# Side-chain replacements in a minibinder against an Undibacterium PIN family toxin

The target was the PIN family toxin component of a toxin-antitoxin system from Undibacterium, possibly a single domain of it.

Target sequence: MIPKPVVLDTNVCLDLFLFQNPAVTPILDILSAHQLQPVTSRRCRNEWLAVLKYPHLKAYMNDTDAAIAHFDALIQVIEPDEDAANAVLPQCKDKDDQKFVVVAAGSQAIALVSKDKALLKLNKRLQKSGRFPVLTPADFIKRFNGAAS

Starting binder sequence: NAEVTAGLSRRSAADLRREARELYEEYENREGTPEERRRFLERRLREIFPNVPSERLREMVERFIENAQQPSKSPRMRRVRADAAIELLIQLAQ

Here is the predicted structure of the unmutated complex.
């Protein structure tokens, strides 16, 4: 069985690997239980690394190295065909959001998980075009916990 | 929702995050001198986290202002910074 890809937005990765927010950490069990492979791109991983360098997070510094290690241990870097994906995808107003939609399309992800309202607004359009949902962590957890039982 | 405990009220973590998000938005839109904006922030953080010791509350204020003063390359990066700042406030309050 080939694991199905899922894309986790930077804010979800912070909740999982740095802050260990208990409202979000059940995603980790779901990934294992449903054979889901989180994927990223170099551009998305670069954003994650840049966010961890923010000065206000330096007071949290002992945990950032562990967060990077956990990210790299769990999430696979892929190289999506960005031009091909962008030719058929709805365009985000902010180009920095677009890279997450691109990696989700290019990997044929089953979902993009995000807390970001700009990405979440694309949910209905992406589903109507047969691509993937954009879900909050809570909605993603609800969807897969219901299926498991 | 796990309750936030360490000297905090028994309010849910979701309630605290919602209030912190509202504060972040209020602070970003608030006009005034840096000192006026700092006093506003301090009052609101005391309201949200009433049982946090004053020394820790001052640290929360400083980390919040440090984040808010950083330039952001894009609206997305501003939103990601806001999410991180809110979670840091919750962690520091514990």
């Amino acid at each position: 069985m080939i694991p199905k890809p899922v894309v986790l937005d930077t804010n979800v990765c912070l909740d999982l690997f740095l802050f260990q927010n208990p409202a979000v950490t059940p995603i980790l069990d779901i990934l294992s239980a449903h054979q889901l492979q989180p994927v990223t791109s170099r551009r998305c991983r670069n954003e994650w690394l840049a966010v961890l360098k923010y000065p206000h997070l330096k007071a949290y510094m002992n945990d950032t190295d562990a967060a990077i290690a956990h990210f790299d241990a769990l999430i696979q870097v892929i190289e999506p065909d960005e031009d091909a994906a962008n030719a058929v995808l709805p365009q985000c107003k902010d180009k920095d959001d677009q890279k997450f939609v691109v990696v989700a399309a290019g990997s044929q992800a089953i979902a993009l998980v995000s807390k970001d309202k700009a990405l979440l607004k694309l949910n209905k359009r992406l589903q109507k075009s047969g691509r993937f949902p954009v879900l909050t962590p809570a909605d993603f957890i609800k969807r897969f916990n219901g299926a498991a039982s | 929702n796990a309750e936030v405990t360490a000297g905090l009220s028994r309010r849910s973590a979701a309630d605290l995050r919602r209030e912190a998000r509202e504060l972040y938005e209020e602070y970003e839109n608030r006009e005034g001198t840096p000192e006026e904006r700092r006093r506003f922030l301090e009052r609101r953080l005391r309201e949200i986290f009433p049982n946090v010791p004053s020394e820790r509350l001052r640290e929360m204020v400083e980390r919040f202002i440090e984040n808010a003063q950083q330039p952001s390359k894009s609206p997305r990066m501003r939103r990601v910074r806001a999410d991180a700042a809110i979670e840091l406030l919750i962690q520091l309050a514990q």

Every structure and outcome described here was computed, and none was measured.

## Ser74→Tyr + Arg79→His

In the starting binder, loop residue Ser74 hydrogen-bonded to target Asp96, and Arg79 in helix 5 formed salt bridges with target Asp97 and Asp116. Replacing both was predicted to be severely damaging. No reliable binding pose emerged, possibly because the binder had lost its hold on these acidic residues. The starting design was kept.

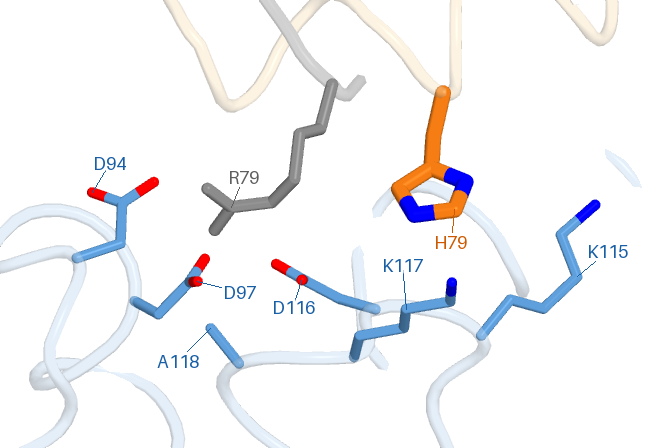
Arg79→His near target Asp94, Asp97 and Asp116, with the old side chain gray, the new one orange and target residues blue. In every panel, a dashed line is a polar contact in that particular model; the discussion ignores those that don't recur across predictions.

## Ser74→Asp + Arg76→Gln

Binder Ser74, the partner of target Asp96, was next replaced along with Arg76 in helix 5, which formed salt bridges with target Asp9, Glu47 and Asp97. Computed binding went down sharply. The binder could not be placed with confidence. Removing a positive charge and adding a negative one probably suited this acidic site poorly.

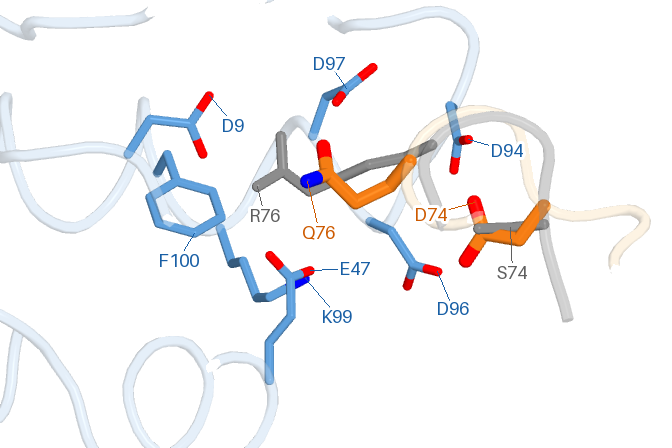
Ser74→Asp + Arg76→Gln, overlaid on the earlier pose, with target Asp9, Glu47, Asp96 and Asp97.

## Ala20→Leu + Ala84→Thr

Binder Ala20 in helix 2 had no consistent target contact, while Ala84 in helix 5 grazed target Leu14, Phe19 and Leu57. The pair was predicted to be helpful and was carried forward. Thr84 rested against target Tyr54 and Leu57 and hydrogen-bonded to target His56, whereas Leu20 still lacked a steady partner. Threonine, offering both a methyl and a hydroxyl group, was the likelier contributor, although neither replacement was tested alone.

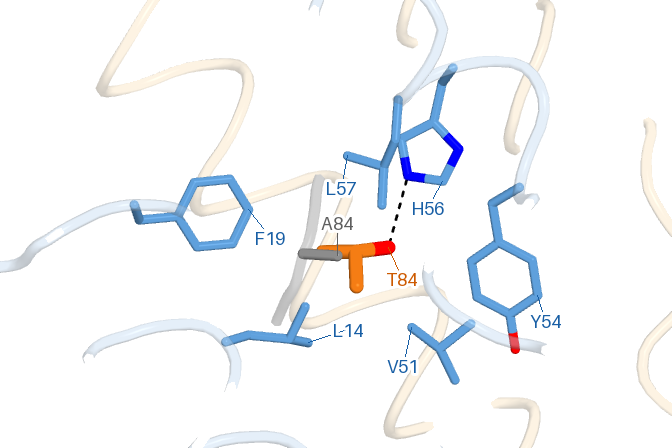
Ala84→Thr beside target Tyr54, His56 and Leu57.

## Ser74→Arg + Pro75→Arg

In the best design so far, Ser74 still bonded to target Asp96, and Pro75, at the start of helix 5, brushed target Asp94. Arginines at both positions were predicted to be very harmful. Arg74 formed a salt bridge with target Asp96, and Arg75 with target Asp94 and Asp116, but the pose shifted. Hydrogen bonds from binder Asn67 to target His56 and from binder Arg76 to target Asp94 disappeared. Complementary charge apparently could not compensate for the disturbed fit.

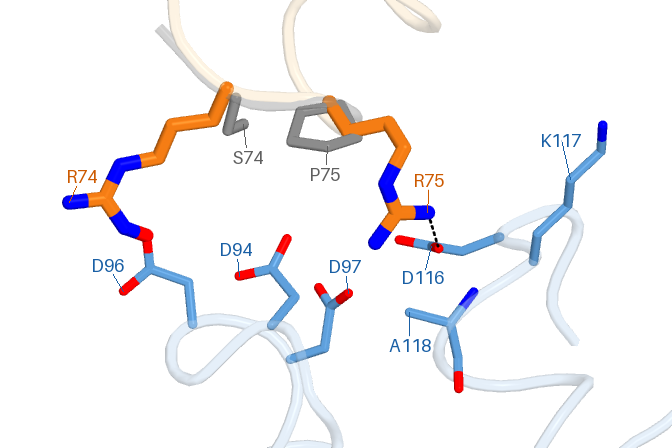
Ser74→Arg + Pro75→Arg near target Asp94, Asp96 and Asp116, with the old binder overlaid on the new pose.

## Arg81→Asp

Binder Arg81 in helix 5 lay against target Tyr54. With aspartate there, computed binding went down. Asp81 kept that contact and added a hydrogen bond, but packing was lost between binder Gln70, Val80 and Thr84 and target Pro55, Val51 and Tyr54, respectively. The new bond was probably worth less than the surrounding fit.

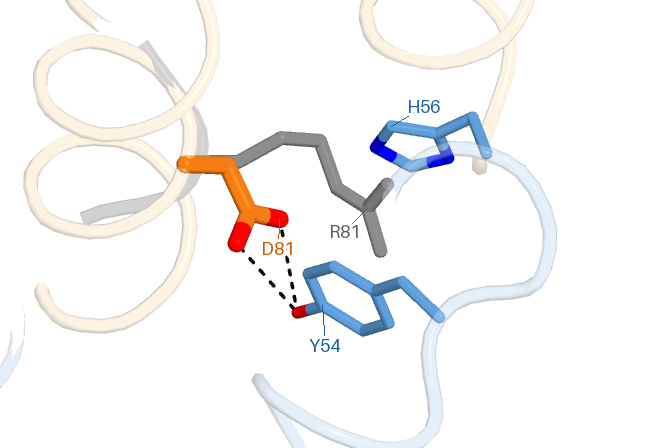
Arg81→Asp beside target Tyr54 and His56.

## Arg79→His

Binder Arg79, which paired with target Asp97 and Asp116, was now replaced alone. The change was predicted to be harmful. His79 only skimmed target Lys115 and Asp116. Binder Glu87 also lost a salt bridge to target Lys115, and binder Gln91 its contacts with target Phe19. Histidine, shorter and mostly uncharged, presumably could not substitute for arginine between the aspartates.

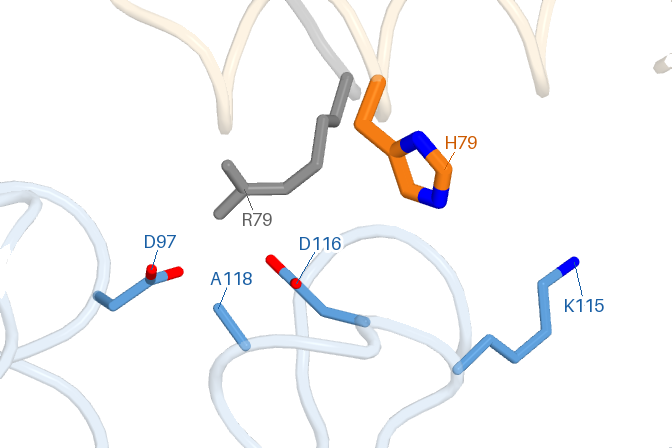
Arg79→His with target Asp97, Lys115 and Asp116.

## Thr84→Val + Ala85→Met

Binder Thr84 contacted target Tyr54, His56 and Leu57, and its neighbor Ala85 lightly touched target His56. This design was predicted to be damaging to binding. Val84 retained only target Leu57, Met85 found no steady partner, and binder Glu87 lost its salt bridge. Valine resembles threonine in shape but lacks the hydroxyl, so the missing bond to target His56 was a plausible cause, though methionine may have contributed.

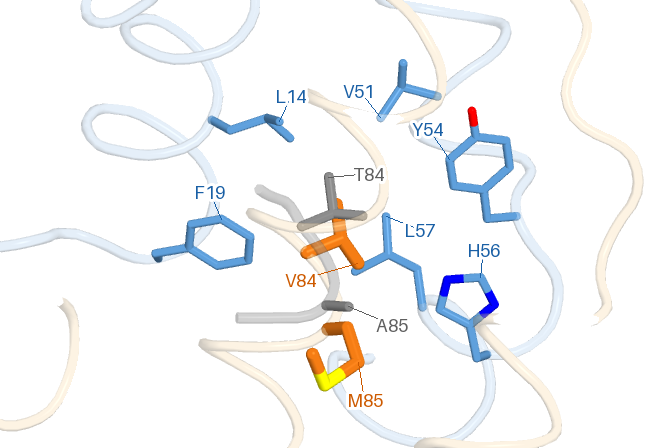
Thr84→Val + Ala85→Met near target Tyr54, His56 and Leu57.

## Ser74→Pro + Leu88→Phe

Binder Ser74 bonded to target Asp96, while Leu88, farther along in helix 5, sat against target His56 and Tyr60. Computed binding went down when both were replaced. Phe88 additionally reached target Met61, but Pro74 lost the hydrogen bond, binder Thr84 left target Tyr54, and binder Glu87 lost its salt bridge. These losses may have outweighed the extra packing, but neither replacement could be blamed individually.

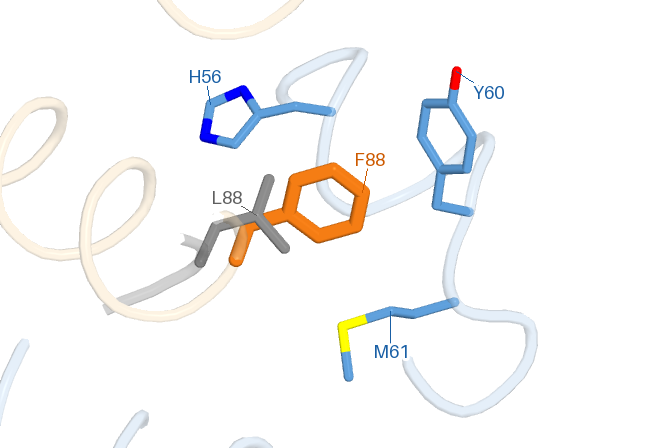
Leu88→Phe beside target His56, Tyr60 and Met61.

## Asp83→Phe

In the best design so far, Asp83 in helix 5 made only marginal contact with target Asn11. Phenylalanine was predicted to be advantageous and was carried forward. Its ring packed against target Asn11, Leu14 and Phe19, a largely nonpolar patch that probably suited it better than a carboxylate. The gain came even though binder Glu87 lost its salt bridge to target Lys115 and binder Gln91 its contacts with target Phe19, suggesting that these were dispensable.

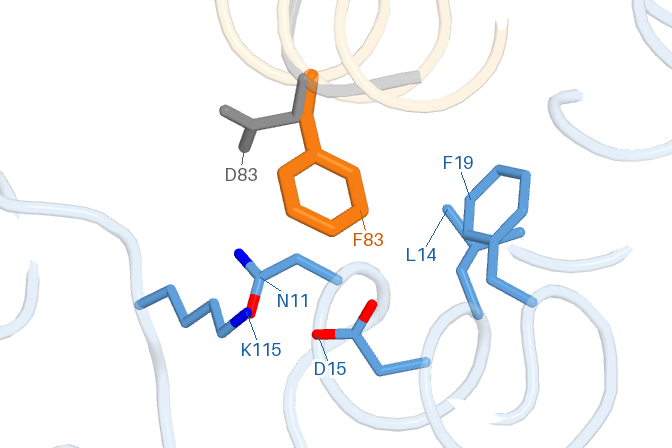
Asp83→Phe with target Asn11, Leu14 and Phe19.

## Glu3→Ala + Val80→Ile

Binder Glu3 in helix 1 had no lasting target contact, and Val80 in helix 5 touched target Val51. The replacements were predicted to be harmless but brought no gain and were not kept. Ala3 likewise lacked a partner, while Ile80 reached target Glu47 as well as Val51. There seemed to be room for an extra carbon, but little reward for it.

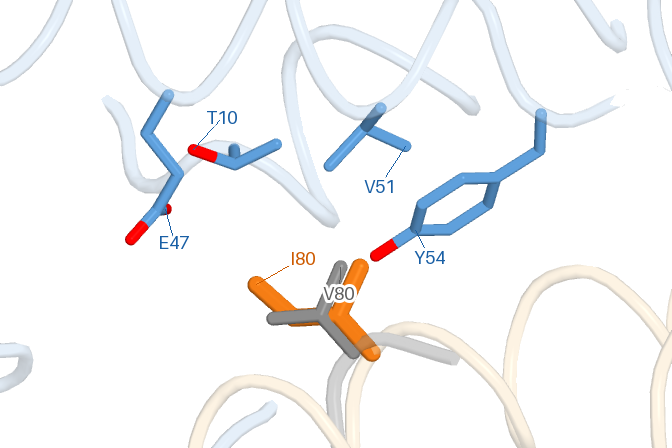
Val80→Ile near target Glu47 and Val51.

## Arg76→His + Ala85→Ile

Binder Arg76 now formed salt bridges with target Asp9, Glu47, Asp97 and Asp116, close to the like charge of target Lys99, and binder Ala85 grazed target His56. The pair was predicted to be tolerated, with no clear change, and was not adopted. His76 hydrogen-bonded to target Glu47 and Asp97 and preserved packing against target Asp96, Asp97 and Phe100. Ile85 leaned on target His56. These contacts may have offset the lost salt bridges.

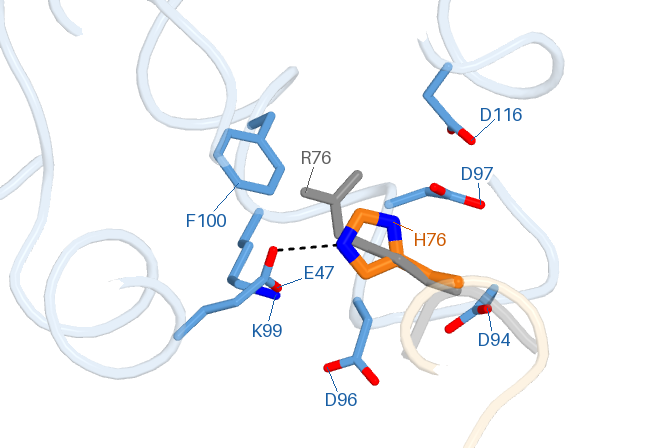
Arg76→His among target Glu47, Asp96, Asp97 and Phe100.

## Pro75→Asn + Arg79→Tyr

Binder Pro75 lay just within reach of target Asp94, and binder Arg79 bridged target Asp97 and Asp116. Computed binding went down steeply. The binder adopted a different pose, with Asn75 bonding to target Glu47 and Asp97, and Tyr79 lying against target Thr10, Asn11, Leu14 and Val51. Losing the arginine's charge, the proline's rigidity or both may have undermined the earlier arrangement.

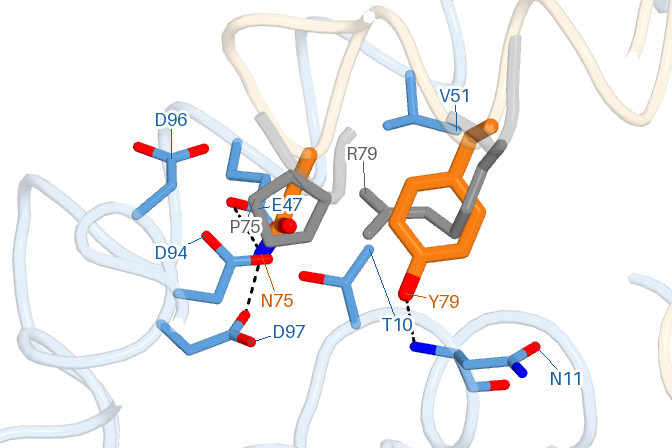
Pro75→Asn + Arg79→Tyr near target Asn11, Glu47, Val51 and Asp97, with the old binder overlaid on the new pose.

## Ser12→Glu + Arg76→His

Binder Ser12, a loop residue without steady target contact, was replaced together with Arg76 in the target's acidic site. Computed binding stayed about level, and the best design so far was unchanged. Glu12 gained no partner. His76 hydrogen-bonded to target Glu47, Asp97 and Asp116, and binder Ser74 added packing against target Asp96. Hydrogen bonds again appeared to stand in for salt bridges.

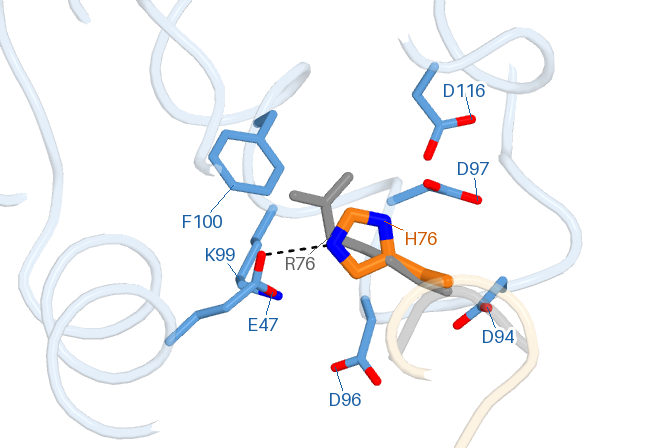
Arg76→His with target Glu47, Asp97 and Asp116.

## Arg76→His

Binder Arg76, with its salt bridges to the target's acidic site, was then replaced alone. Histidine was predicted to be harmless, though no improvement, and arginine was retained. His76 bonded to target Glu47 and Asp97, packed against target Phe100 and kept the backbone hydrogen bond to target Asp94. Its tolerance therefore needed no second replacement, suggesting that well-fitted polar contacts could serve here without a full positive charge.

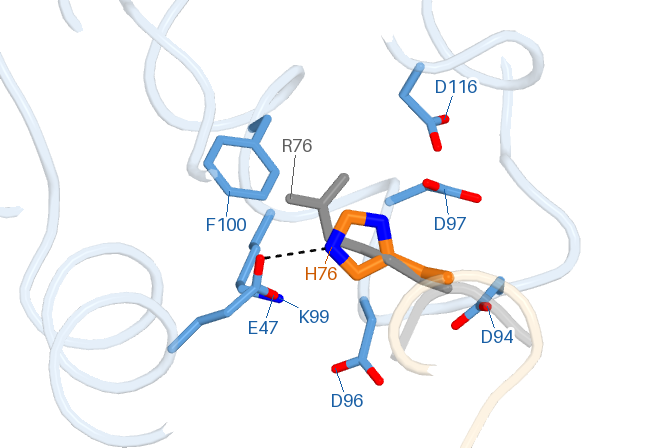
Arg76→His beside target Glu47, Asp94, Asp97 and Phe100.

## Arg76→Leu

The same binder arginine, surrounded by target carboxylates and resting on target Phe100, was replaced with leucine. This was predicted to be highly damaging. No dependable pose was found. Unlike histidine, leucine has no side-chain hydrogen-bond donor and probably left the carboxylates unsatisfied. The earlier glutamine design hinted that polarity alone might not suffice, although it also carried Ser74→Asp.

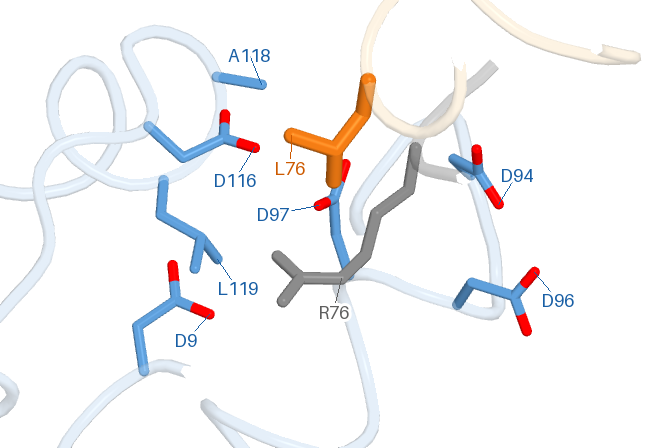
Arg76→Leu, overlaid on the earlier pose, with target Asp9, Asp96, Asp97 and Asp116.

## Ala20→Leu + Ala84→Thr + Asp83→Phe

The best design overall combined these replacements. Its computed binding was higher than that of the starting design, and its interface was predicted with confidence.

Final binder sequence: NAEVTAGLSRRSAADLRRELRELYEEYENREGTPEERRRFLERRLREIFPNVPSERLREMVERFIENAQQPSKSPRMRRVRAFTAIELLIQLAQ

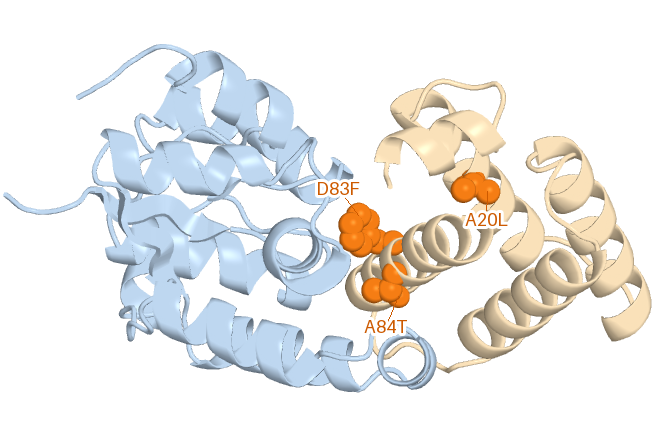
The whole final complex, with the target pale blue, the binder pale orange and side chains differing from the start shown as orange spheres.

The predictions favored a binder whose helix 5 met the target's acidic site with polar side chains and its nonpolar surface with hydrophobic ones. At the acidic site, binder position 76 accepted arginine or histidine, whereas position 79 preferred arginine. Ser74 was best kept, although it was only ever replaced alongside another residue.

Farther along the binder helix, the predictions favored valine or isoleucine at 80 against target Val51, arginine over aspartate at 81 against target Tyr54, and phenylalanine at 83 against target Leu14 and Phe19. Paired replacements more tentatively supported a small hydroxyl-bearing threonine at 84, bonded to target His56, and leucine at 88 against target Tyr60.

The predictions argued against leucine at binder position 76, against giving up the salt bridges at 79, and against replacements around 74 and 75 that gained contacts while displacing the binder.